Antibody Fv replacements against a DUF7265 domain-containing protein

The target is a DUF7265 domain-containing protein: MAYQIFSSDKKGIGEIIELPISPEYAHCFAGVRYFDSNDAQIIPSAGSVNIMAKHLTNNNYDEVVNADLDATEAGAEAEWGGNVTAVKVTPSSLAGTDLATYQLVVVQNLS

The starting binder, with its heavy (HC) and light (LC) chains each numbered sequentially: VH: QITLKESGPTLVKPTQTLTLTCTVSGFSLTTSGVHWIRQPPGKALEWLGVIFLRGRTHYNAAFMSRLTITKDNSKNQVVLTMNNMDPVDTATYYCARRWFFPLTIAYWGQGTLVTVSS VL: DIQMTQSPSSLSASVGDRVTITCKASQDINIYLAWYQQKPGKAPKLLIYDASTRATGVPDRFSGSGYGTDFTFTISSLQPEDIATYFCQQANSILATFGQGTKLEIK

This is the structural model for those sequences.
């Protein structure tokens, strides 16, 4: 019973990512990858993303643990528990030389 | 600059409890988990466990009956406790942090050799 | 647990030689394979992650390839400072498992 890795589609740095999550995952943690126009991974010079989770029992998104990820901090991660059906990533002021896209990467535990 | 540094005793007697402290800088324990990994002399590395942002832990099943990982976010410290040490537990112990790709270990402490003998 | 089988266990080569080391996973790990260099008395240094991506500052002579269960690490032109033990890590599971290592020596 191991954690599994999956990721969202890449989105432009002004777009929201929405990613379905199975509510049966007991623990998830996540981070963001950023890419230049050649799909090479880079570290932005400024900005952040906000990660919110939609719980099984309501239609509203709430913040996850460490919901505001500094885009300039390598290795920054967020986490959430079970009963989550989706996560939403909202970018803010992302900047960097040739920065083009970003992607949510999730590691999840089924039990 | 991200650094991790292990500290604690270098000699432990059989049956005693090992306590090692990992002191981190250049990142916050509220933004990244910390792993413990050991390497017996001349052997492959063995993953011991991880502590996540809010203190949830996950341990290698081979060690989970004697292993506890805790942390103090305000002191930038992660503590490994391993009970009932045996000479086969002689190893270099590392604390480490993942690269941004969640399961690849990229930042390692210098390691501390712990010898278990009478 | 995912078992990592690395080969060869040791290797002797001359400066300028092409060196190849392999790892085989006991189950499909997609691209989630890392390669490390470890010099005596030092912590491991990450060279390659996601099977083929070089970590920042790693020279071009180091490369990796593979997908699924079979992975290859290559040093295109061996340098004297490349004397070390090299090992792989599967990064597909939170329970990291490591190859036993390949000790590389210069003739």
């Amino acid at each position: 019973m191991a954690y599994q890795i999956f990721s969202s589609d890449k989105k432009g740095i002004g777009e929201i990512i929405e990613l379905p999550i199975s509510p049966e995952y007991a623990h998830c943690f996540a981070g963001v990858r950023y890419f230049d126009s050649n799909d090479a991974q880079i570290i932005p010079s400024a900005g952040s993303v906000n990660i919110m989770a939609k719980h099984l029992t309501n239609n509203n998104y709430d913040e996850v643990v460490n919901a505001d990820l500094d885009a300039t901090e390598a290795g920054a991660e967020a986490e959430w528990g079970g009963n989550v059906t989706a996560v939403k990533v909202t970018p803010s002021s992302l900047a960097g030389t040739d920065l083009a896209t970003y992607q949510l990467v999730v590691v999840q535990n089924l039990s | 600059q991200i650094t991790l540094k292990e500290s604690g005793p270098t000699l432990v007697k059989p049956t005693q409890t090992l306590t090692l402290t990992c002191t981190v800088s250049g990142f916050s324990l509220t933004t990244s988990g910390v792993h413990w990994i050991r390497q017996p002399p001349g052997k492959a590395l063995e993953w011991l466990g991880v502590i996540f942002l809010r203190g949830r832990t996950h341990y290698n099943a081979a060690f989970m009956s004697r292993l506890t990982i805790t942390k103090d976010n305000s002191k930038n410290q992660v503590v490994l406790t391993m009970n009932n040490m045996d000479p086969v537990d002689t190893a270099t112990y590392y604390c480490a942090r993942r690269w941004f790709f969640p399961l690849t270990i990229a930042y390692w402490g210098q390691g501390t050799l712990v010898t278990v003998s009478s | 647990d995912i078992q990592m089988t690395q080969s060869p266990s040791s290797l002797s080569a001359s400066v300028g030689d092409r060196v190849t080391i392999t790892c085989k996973a006991s189950q499909d790990i997609n691209i989630y394979l890392a390669w490390y260099q470890q010099k005596p008395g030092k912590a491991p240094k990450l060279l390659i992650y996601d099977a083929s991506t070089r970590a920042t500052g790693v020279p071009d002579r180091f490369s990796g390839s593979g997908y699924g269960t079979d992975f290859t690490f290559t040093i295109s032109s061996l340098q004297p400072e490349d004397i070390a033990t090299y090992f792989c890590q599967q990064a597909n599971s939170i329970l990291a498992t490591f190859g036993q290592g390949t000790k590389l020596e210069i003739k």

All structures and changes in binding here are computed predictions, not measurements.

1. Problem: Would swapping the starting parent for HC Phe27Met/Ser28Ala/Phe52Tyr improve predicted binding? Solution: No, it is a predicted setback. HC Tyr52 rests against target His27 and Phe29, as Phe did. HC Met27 loses a faint touch on target Glu73, and HC position 28 has no stable contact either way. The added hydroxyl may suit the aromatic patch poorly, or the first heavy-chain loop may lose support, but the replacements cannot be judged separately.

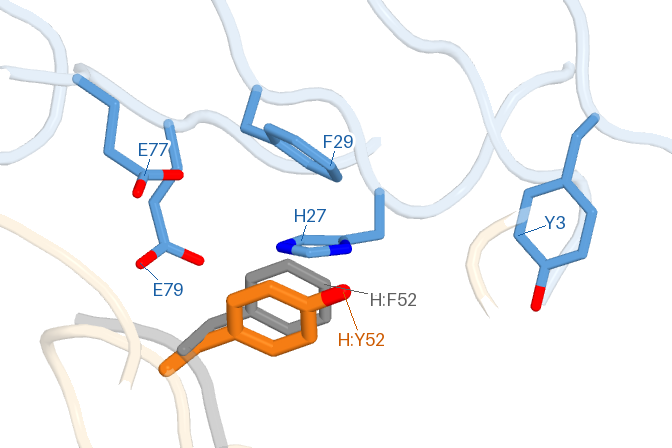
HC Phe52Tyr, with the old side chain in gray, the new one in orange, and target residues including His27 and Phe29 in blue. Throughout, dashed lines are the polar contacts of just the one model drawn; some don't hold up in repeat predictions, and the text doesn't count them.

2. Problem: How does HC Phe100Asp affect the computed favourability of binding? Solution: It is essentially unaffected, and the parent stays. HC Phe100 lies against target Arg33 and Gly75, whereas Asp forms a salt bridge with Arg33 and a hydrogen bond to Gln41. These polar gains may only just repay the lost packing and the cost of stripping water from a carboxylate.

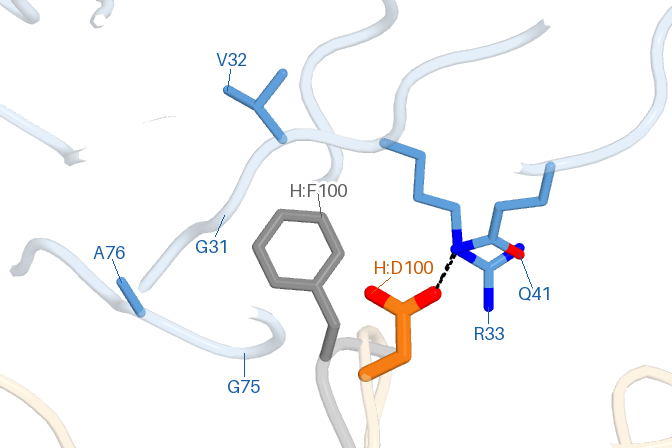
HC Phe100Asp beside target Arg33, Gln41 and Gly75.

3. Problem: A colleague expects HC Arg54Ser to bind more poorly than the parent. Do the predictions agree? Solution: No, it is predicted to bind more strongly, and becomes the parent. HC Ser54 gives up packing against target Val65 but keeps the backbone hydrogen bond to target Glu79 and adds one from its hydroxyl. HC Phe52 also settles against Glu79. A short donor seems better placed for this carboxylate than the long Arg, which forms no salt bridge despite its charge.

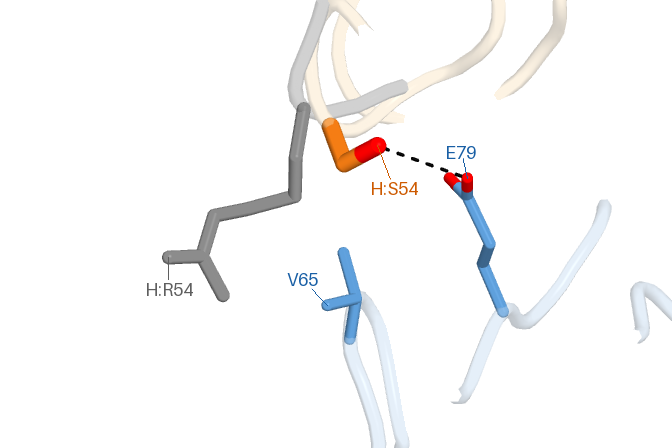
HC Arg54Ser beside target Val65 and Glu79.

4. Problem: How would you characterise the impact of HC Leu53Pro with LC Tyr32Gly/Asp50Ser on the modelled bound state? Solution: It is greatly destabilised. HC Leu53 nestles against target Val65, Asn66 and Glu77, while Pro only grazes Glu79. LC Gly32 loses the ring that covers target Ile5, and LC Ser50 loses the salt bridge to target Arg33. Each replacement removes an interaction, so any or all could contribute.

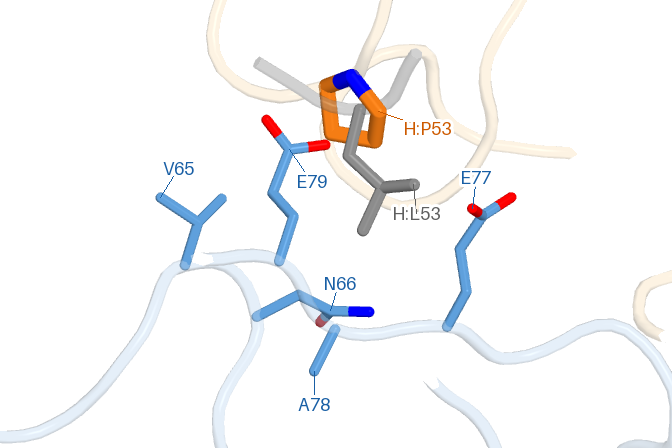
HC Leu53Pro near target Val65, Asn66, Glu77 and Glu79.

5. Problem: Keep, cut or indifferent: HC Ser54Arg/His58Lys/Phe100Asn with LC Asn92Asp? Solution: Cut; predicted binding worsens. HC Arg54 trades hydrogen bonding to target Glu79 for contact with Val65, and HC Asn100 only brushes target Gln41, where Phe packs. HC Lys58 still meets target Tyr3, and LC position 92 remains marginal. Undoing the gain of mutant 3 is a likely contributor.

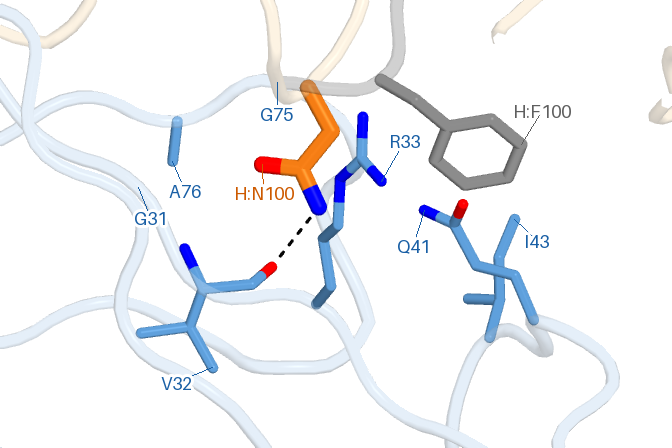
HC Phe100Asn near target Arg33, Gln41 and Gly75.

6. Problem: The claim is that HC His58Gln/Arg98Leu with LC Ser93Tyr is a better predicted binder than the parent. Agree or disagree? Solution: Agree; it is predicted to bind better and is carried forward. HC Leu98 keeps contact with target Phe29 but forfeits the salt bridge to Glu77. HC Gln58 leaves target Tyr3 and skims Asn109, LC Tyr93 just reaches target Gln4, and HC Thr31 gains packing against target Asn66. A nonpolar neighbour may suit Phe29, but these contacts do not clearly explain the gain.

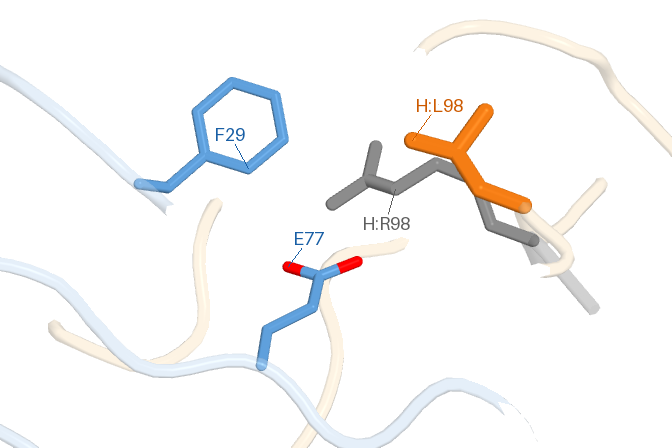
HC Arg98Leu beside target Phe29 and Glu77.

7. Problem: Would exchanging the parent for the HC Arg97Gln mutant improve our hit? Solution: No, the prediction is a setback. HC Arg97 forms a salt bridge with target Glu73, hydrogen-bonds to the Ala74 backbone and lies along Gly75. The shorter, neutral Gln retains only a light touch on Gly75. This target loop therefore seems to reward the reach and positive charge of Arg.

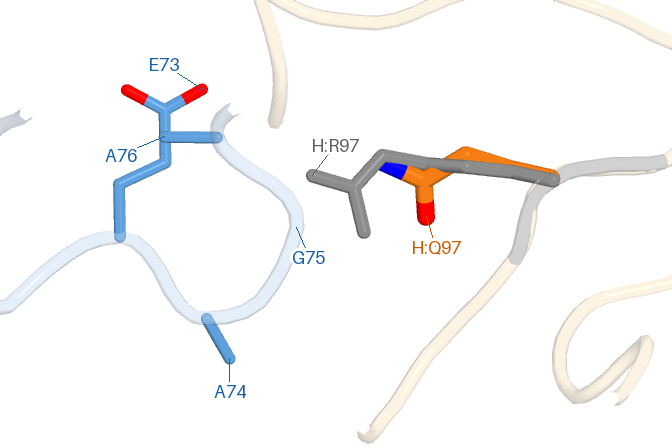
HC Arg97Gln beside target Glu73, Ala74 and Gly75.

8. Problem: What happens to the computed favourability of binding with HC Thr31Ser/Ser54Thr/Phe100Tyr? Solution: It goes down. HC Ser31 keeps the backbone pairing with target Glu77 but loses Thr's packing against Asn66 and its hydrogen bond to Glu73. HC Thr54 preserves the bonding to target Glu79, and HC position 100 goes from slight contact to nothing stable. The losses at HC position 31 are a plausible cause, though not an isolated one.

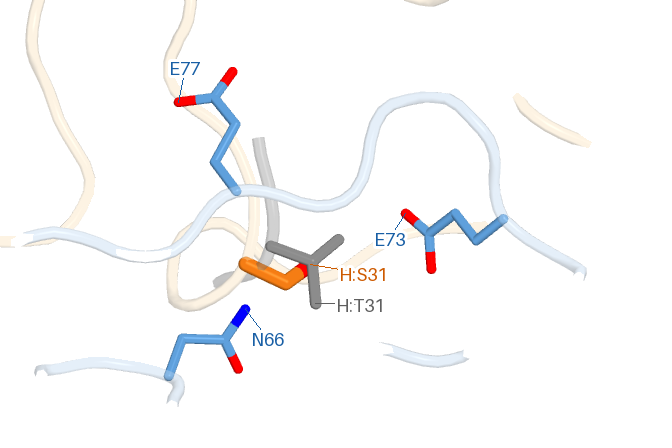
HC Thr31Ser among target Asn66, Glu73 and Glu77.

9. Problem: Is LC Ile94Leu predicted to weaken binding, as a colleague thinks? Solution: No, predicted binding is comparable, and the parent stays. LC Ile94 leans on target Phe29, whereas Leu leans on Tyr3 and pairs with its backbone. Elsewhere, LC Tyr49 loses a hydrogen bond to target Gln41. Gains and losses appear to cancel.

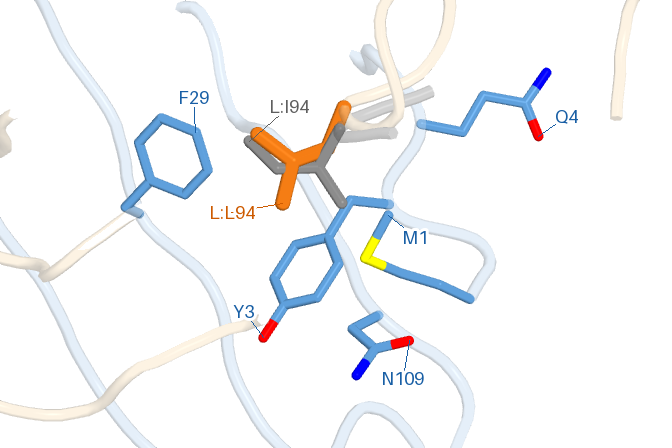
LC Ile94Leu near target Met1, Tyr3 and Phe29.

10. Problem: What does LC Ile31Lys do to the modelled bound state? Solution: Its stability is about unaltered, so the replacement is not kept. LC Ile31 makes no lasting target contact, while Lys brings a positive charge close to target Arg33. The repulsion seems to cost little, perhaps because a flexible Lys can turn toward water.

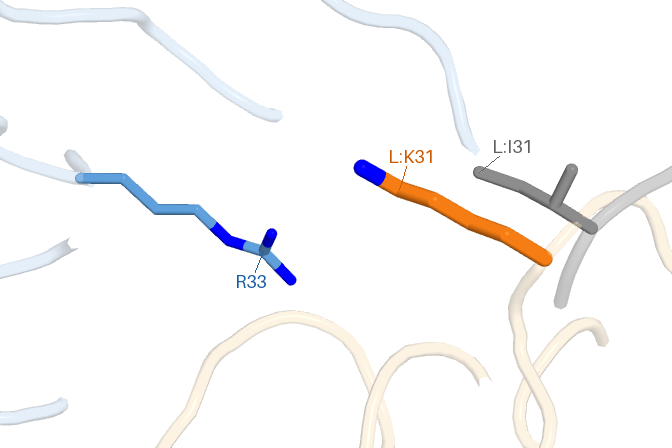
LC Ile31Lys near target Arg33.

11. Problem: What is your call on HC Pro102Ser with LC Ile31Lys/Ile94Leu: keep, cut or indifferent? Solution: Indifferent; predicted binding is flat, and the parent stays. HC Ser102 gives up Pro's packing against target Ile5 and Val105, and LC Lys31 again approaches target Arg33. LC Leu94 and LC Asn92 pair with the backbones of target Tyr3 and Ile5 respectively, while HC Arg97 loses its salt bridge to target Glu73. The new backbone pairing may offset the losses.

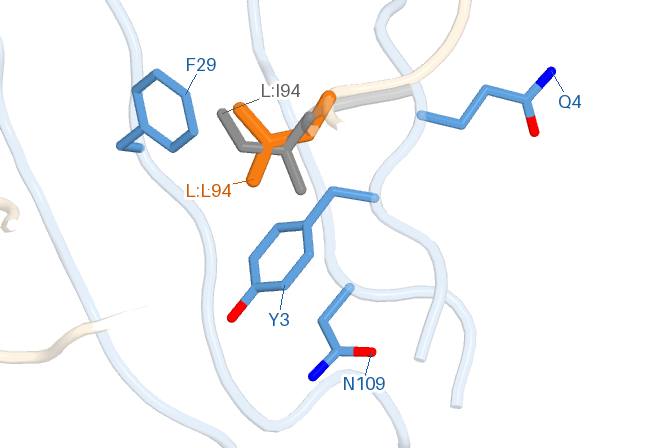
LC Ile94Leu beside target Tyr3, Gln4 and Phe29.

12. Problem: HC Trp99Ser/Pro102Ser/Ile105Phe with LC Ile94Leu is said to beat the parent in predicted binding. Agree or disagree? Solution: Agree; it is predicted to bind better and becomes the parent. HC Ser99 and HC Ser102 hardly meet the target, whereas Trp presses on target Ala74 and Pro on Ile5 and Val105. HC position 105 stays off the interface. LC Leu94 pairs with the target Tyr3 backbone and contacts both Tyr3 and Phe29. The unchanged HC Phe100 now uses its backbone to bond with target Arg33 and Ala74, and nestles among Phe29, Ala30, Gly31, Glu77, Val105 and Val107. The HC CDR3 loop appears to reseat. Comparison with mutant 11 hints at HC position 99 or 105, but neither is tested alone.

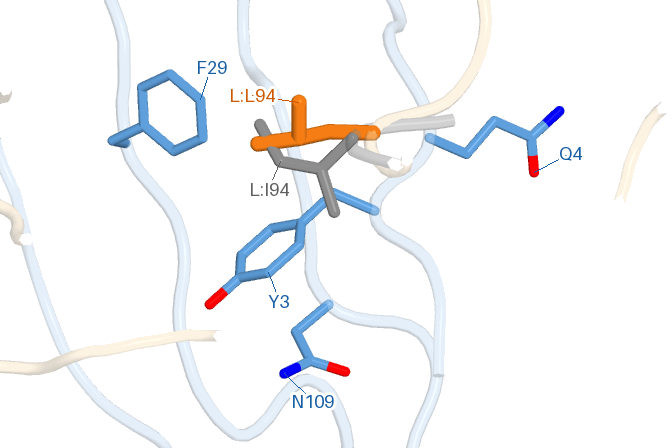
LC Ile94Leu with target Tyr3, Gln4, Phe29 and Asn109.

13. Problem: Would adopting HC Ser32Asn/Arg97His/Phe100Ser with LC Tyr93Leu improve our hit? Solution: No, it is a large predicted setback. HC Ser100 still makes backbone hydrogen bonds but loses the ring's broad packing, including against target Phe29, Val105 and Val107. HC His97 loses the salt bridge to target Glu73, echoing mutant 7. HC Asn32 exchanges contact with target Glu77 for a hydrogen bond to Glu73, and LC Leu93 stays on target Gln4. The HC CDR3 losses probably matter most.

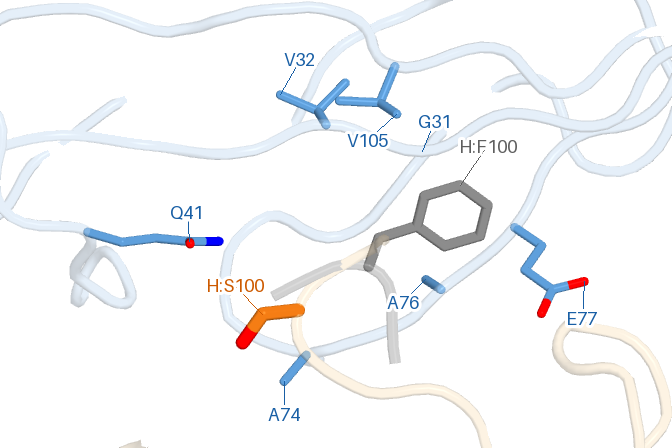
HC Phe100Ser among target Gly31, Gln41, Ala74, Glu77 and Val105.

14. Problem: How is the computed favourability of binding affected by HC Ser32Ile/Ser54Ala with LC Tyr32Gln/Tyr93Gln? Solution: It falls sharply. HC Ala54 has no hydroxyl to offer target Glu79, and the LC glutamines lose the tyrosines' packing against target Ile5 and Gln4. HC position 32 shifts from target Glu77 to Gly75 and Ala76. The bulkier Ile may crowd HC Arg97, which loses its salt bridge to target Glu73, though no single cause can be assigned.

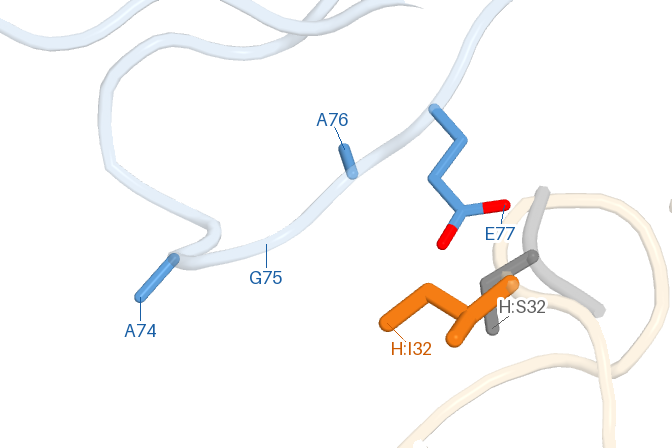
HC Ser32Ile beside target Gly75, Ala76 and Glu77.

15. Problem: A colleague expects HC Ser54Arg/Gln58Ile with LC Leu94Trp to bind more poorly than the parent. What is your opinion? Solution: The prediction agrees, by a wide margin. HC Arg54 again abandons hydrogen bonding to target Glu79, and HC Phe52 and HC Leu53 stop packing against that residue. HC Ile58 stays on target Tyr3. LC Trp94 also holds Tyr3 but trades target Phe29 for Val107. Mutant 3 makes HC Arg54 a suspect, and the bulky Trp may add to the cost.

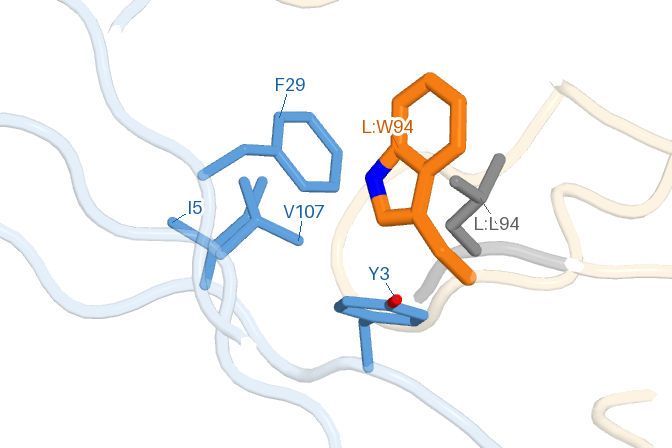
LC Leu94Trp among target Tyr3, Ile5, Phe29 and Val107.

16. Problem: How would you describe the effect of HC Thr30Gln/Phe101Tyr with LC Leu94Arg on the modelled bound state? Solution: It is destabilised. LC Arg94 loses the backbone pairing with target Tyr3 and the packing against Tyr3 and Phe29. HC Tyr101 keeps most of Phe's contacts, dropping target Ile42 but adding a hydrogen bond to the Gln41 backbone. HC position 30 only grazes target Asn66 either way. Placing a long, charged side chain at the aromatic patch seems the likeliest cost.

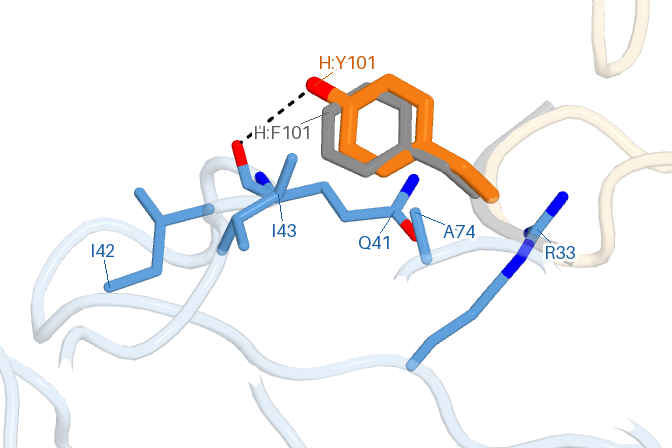
HC Phe101Tyr beside target Arg33, Gln41, Ile42 and Ile43.

The best design overall is mutant 12, predicted to bind far better than the start, with a confidently modelled interface. It carries HC Arg54Ser/His58Gln/Arg98Leu/Trp99Ser/Pro102Ser/Ile105Phe and LC Ser93Tyr/Ile94Leu.

Its sequence: VH: QITLKESGPTLVKPTQTLTLTCTVSGFSLTTSGVHWIRQPPGKALEWLGVIFLSGRTQYNAAFMSRLTITKDNSKNQVVLTMNNMDPVDTATYYCARLSFFSLTFAYWGQGTLVTVSS VL: DIQMTQSPSSLSASVGDRVTITCKASQDINIYLAWYQQKPGKAPKLLIYDASTRATGVPDRFSGSGYGTDFTFTISSLQPEDIATYFCQQANYLLATFGQGTKLEIK

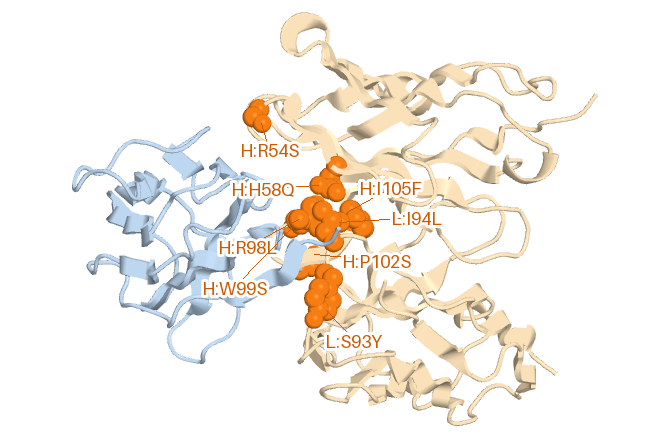
The whole final complex, with the target in pale blue, the binder in pale orange and side chains that differ from the start as orange spheres.

Against this target, the predictions favour a small hydroxyl side chain at HC position 54 for target Glu79, and Arg at HC position 97 for target Glu73 and the adjoining backbone. Single replacements support both choices. Placement seems to matter more than charge alone, since a salt bridge added at HC position 100 brings no predicted gain.

On the less direct evidence of combined replacements, they favour hydrophobic cover for the target strands around Phe29, supplied by HC Phe52, HC Leu98, HC Phe100 and LC Leu94, with small residues at HC positions 99 and 102 perhaps helping the loop to seat. They also favour keeping HC Thr31 and HC Leu53 by target Asn66, LC Tyr32 on target Ile5, and LC Asp50 opposite target Arg33. They disfavour Arg at HC position 54 and shorter side chains at HC position 97. More tentatively, avoid Pro at HC position 53, larger residues at HC position 32, removal of the seated HC Phe100 ring, and Trp or Arg at LC position 94.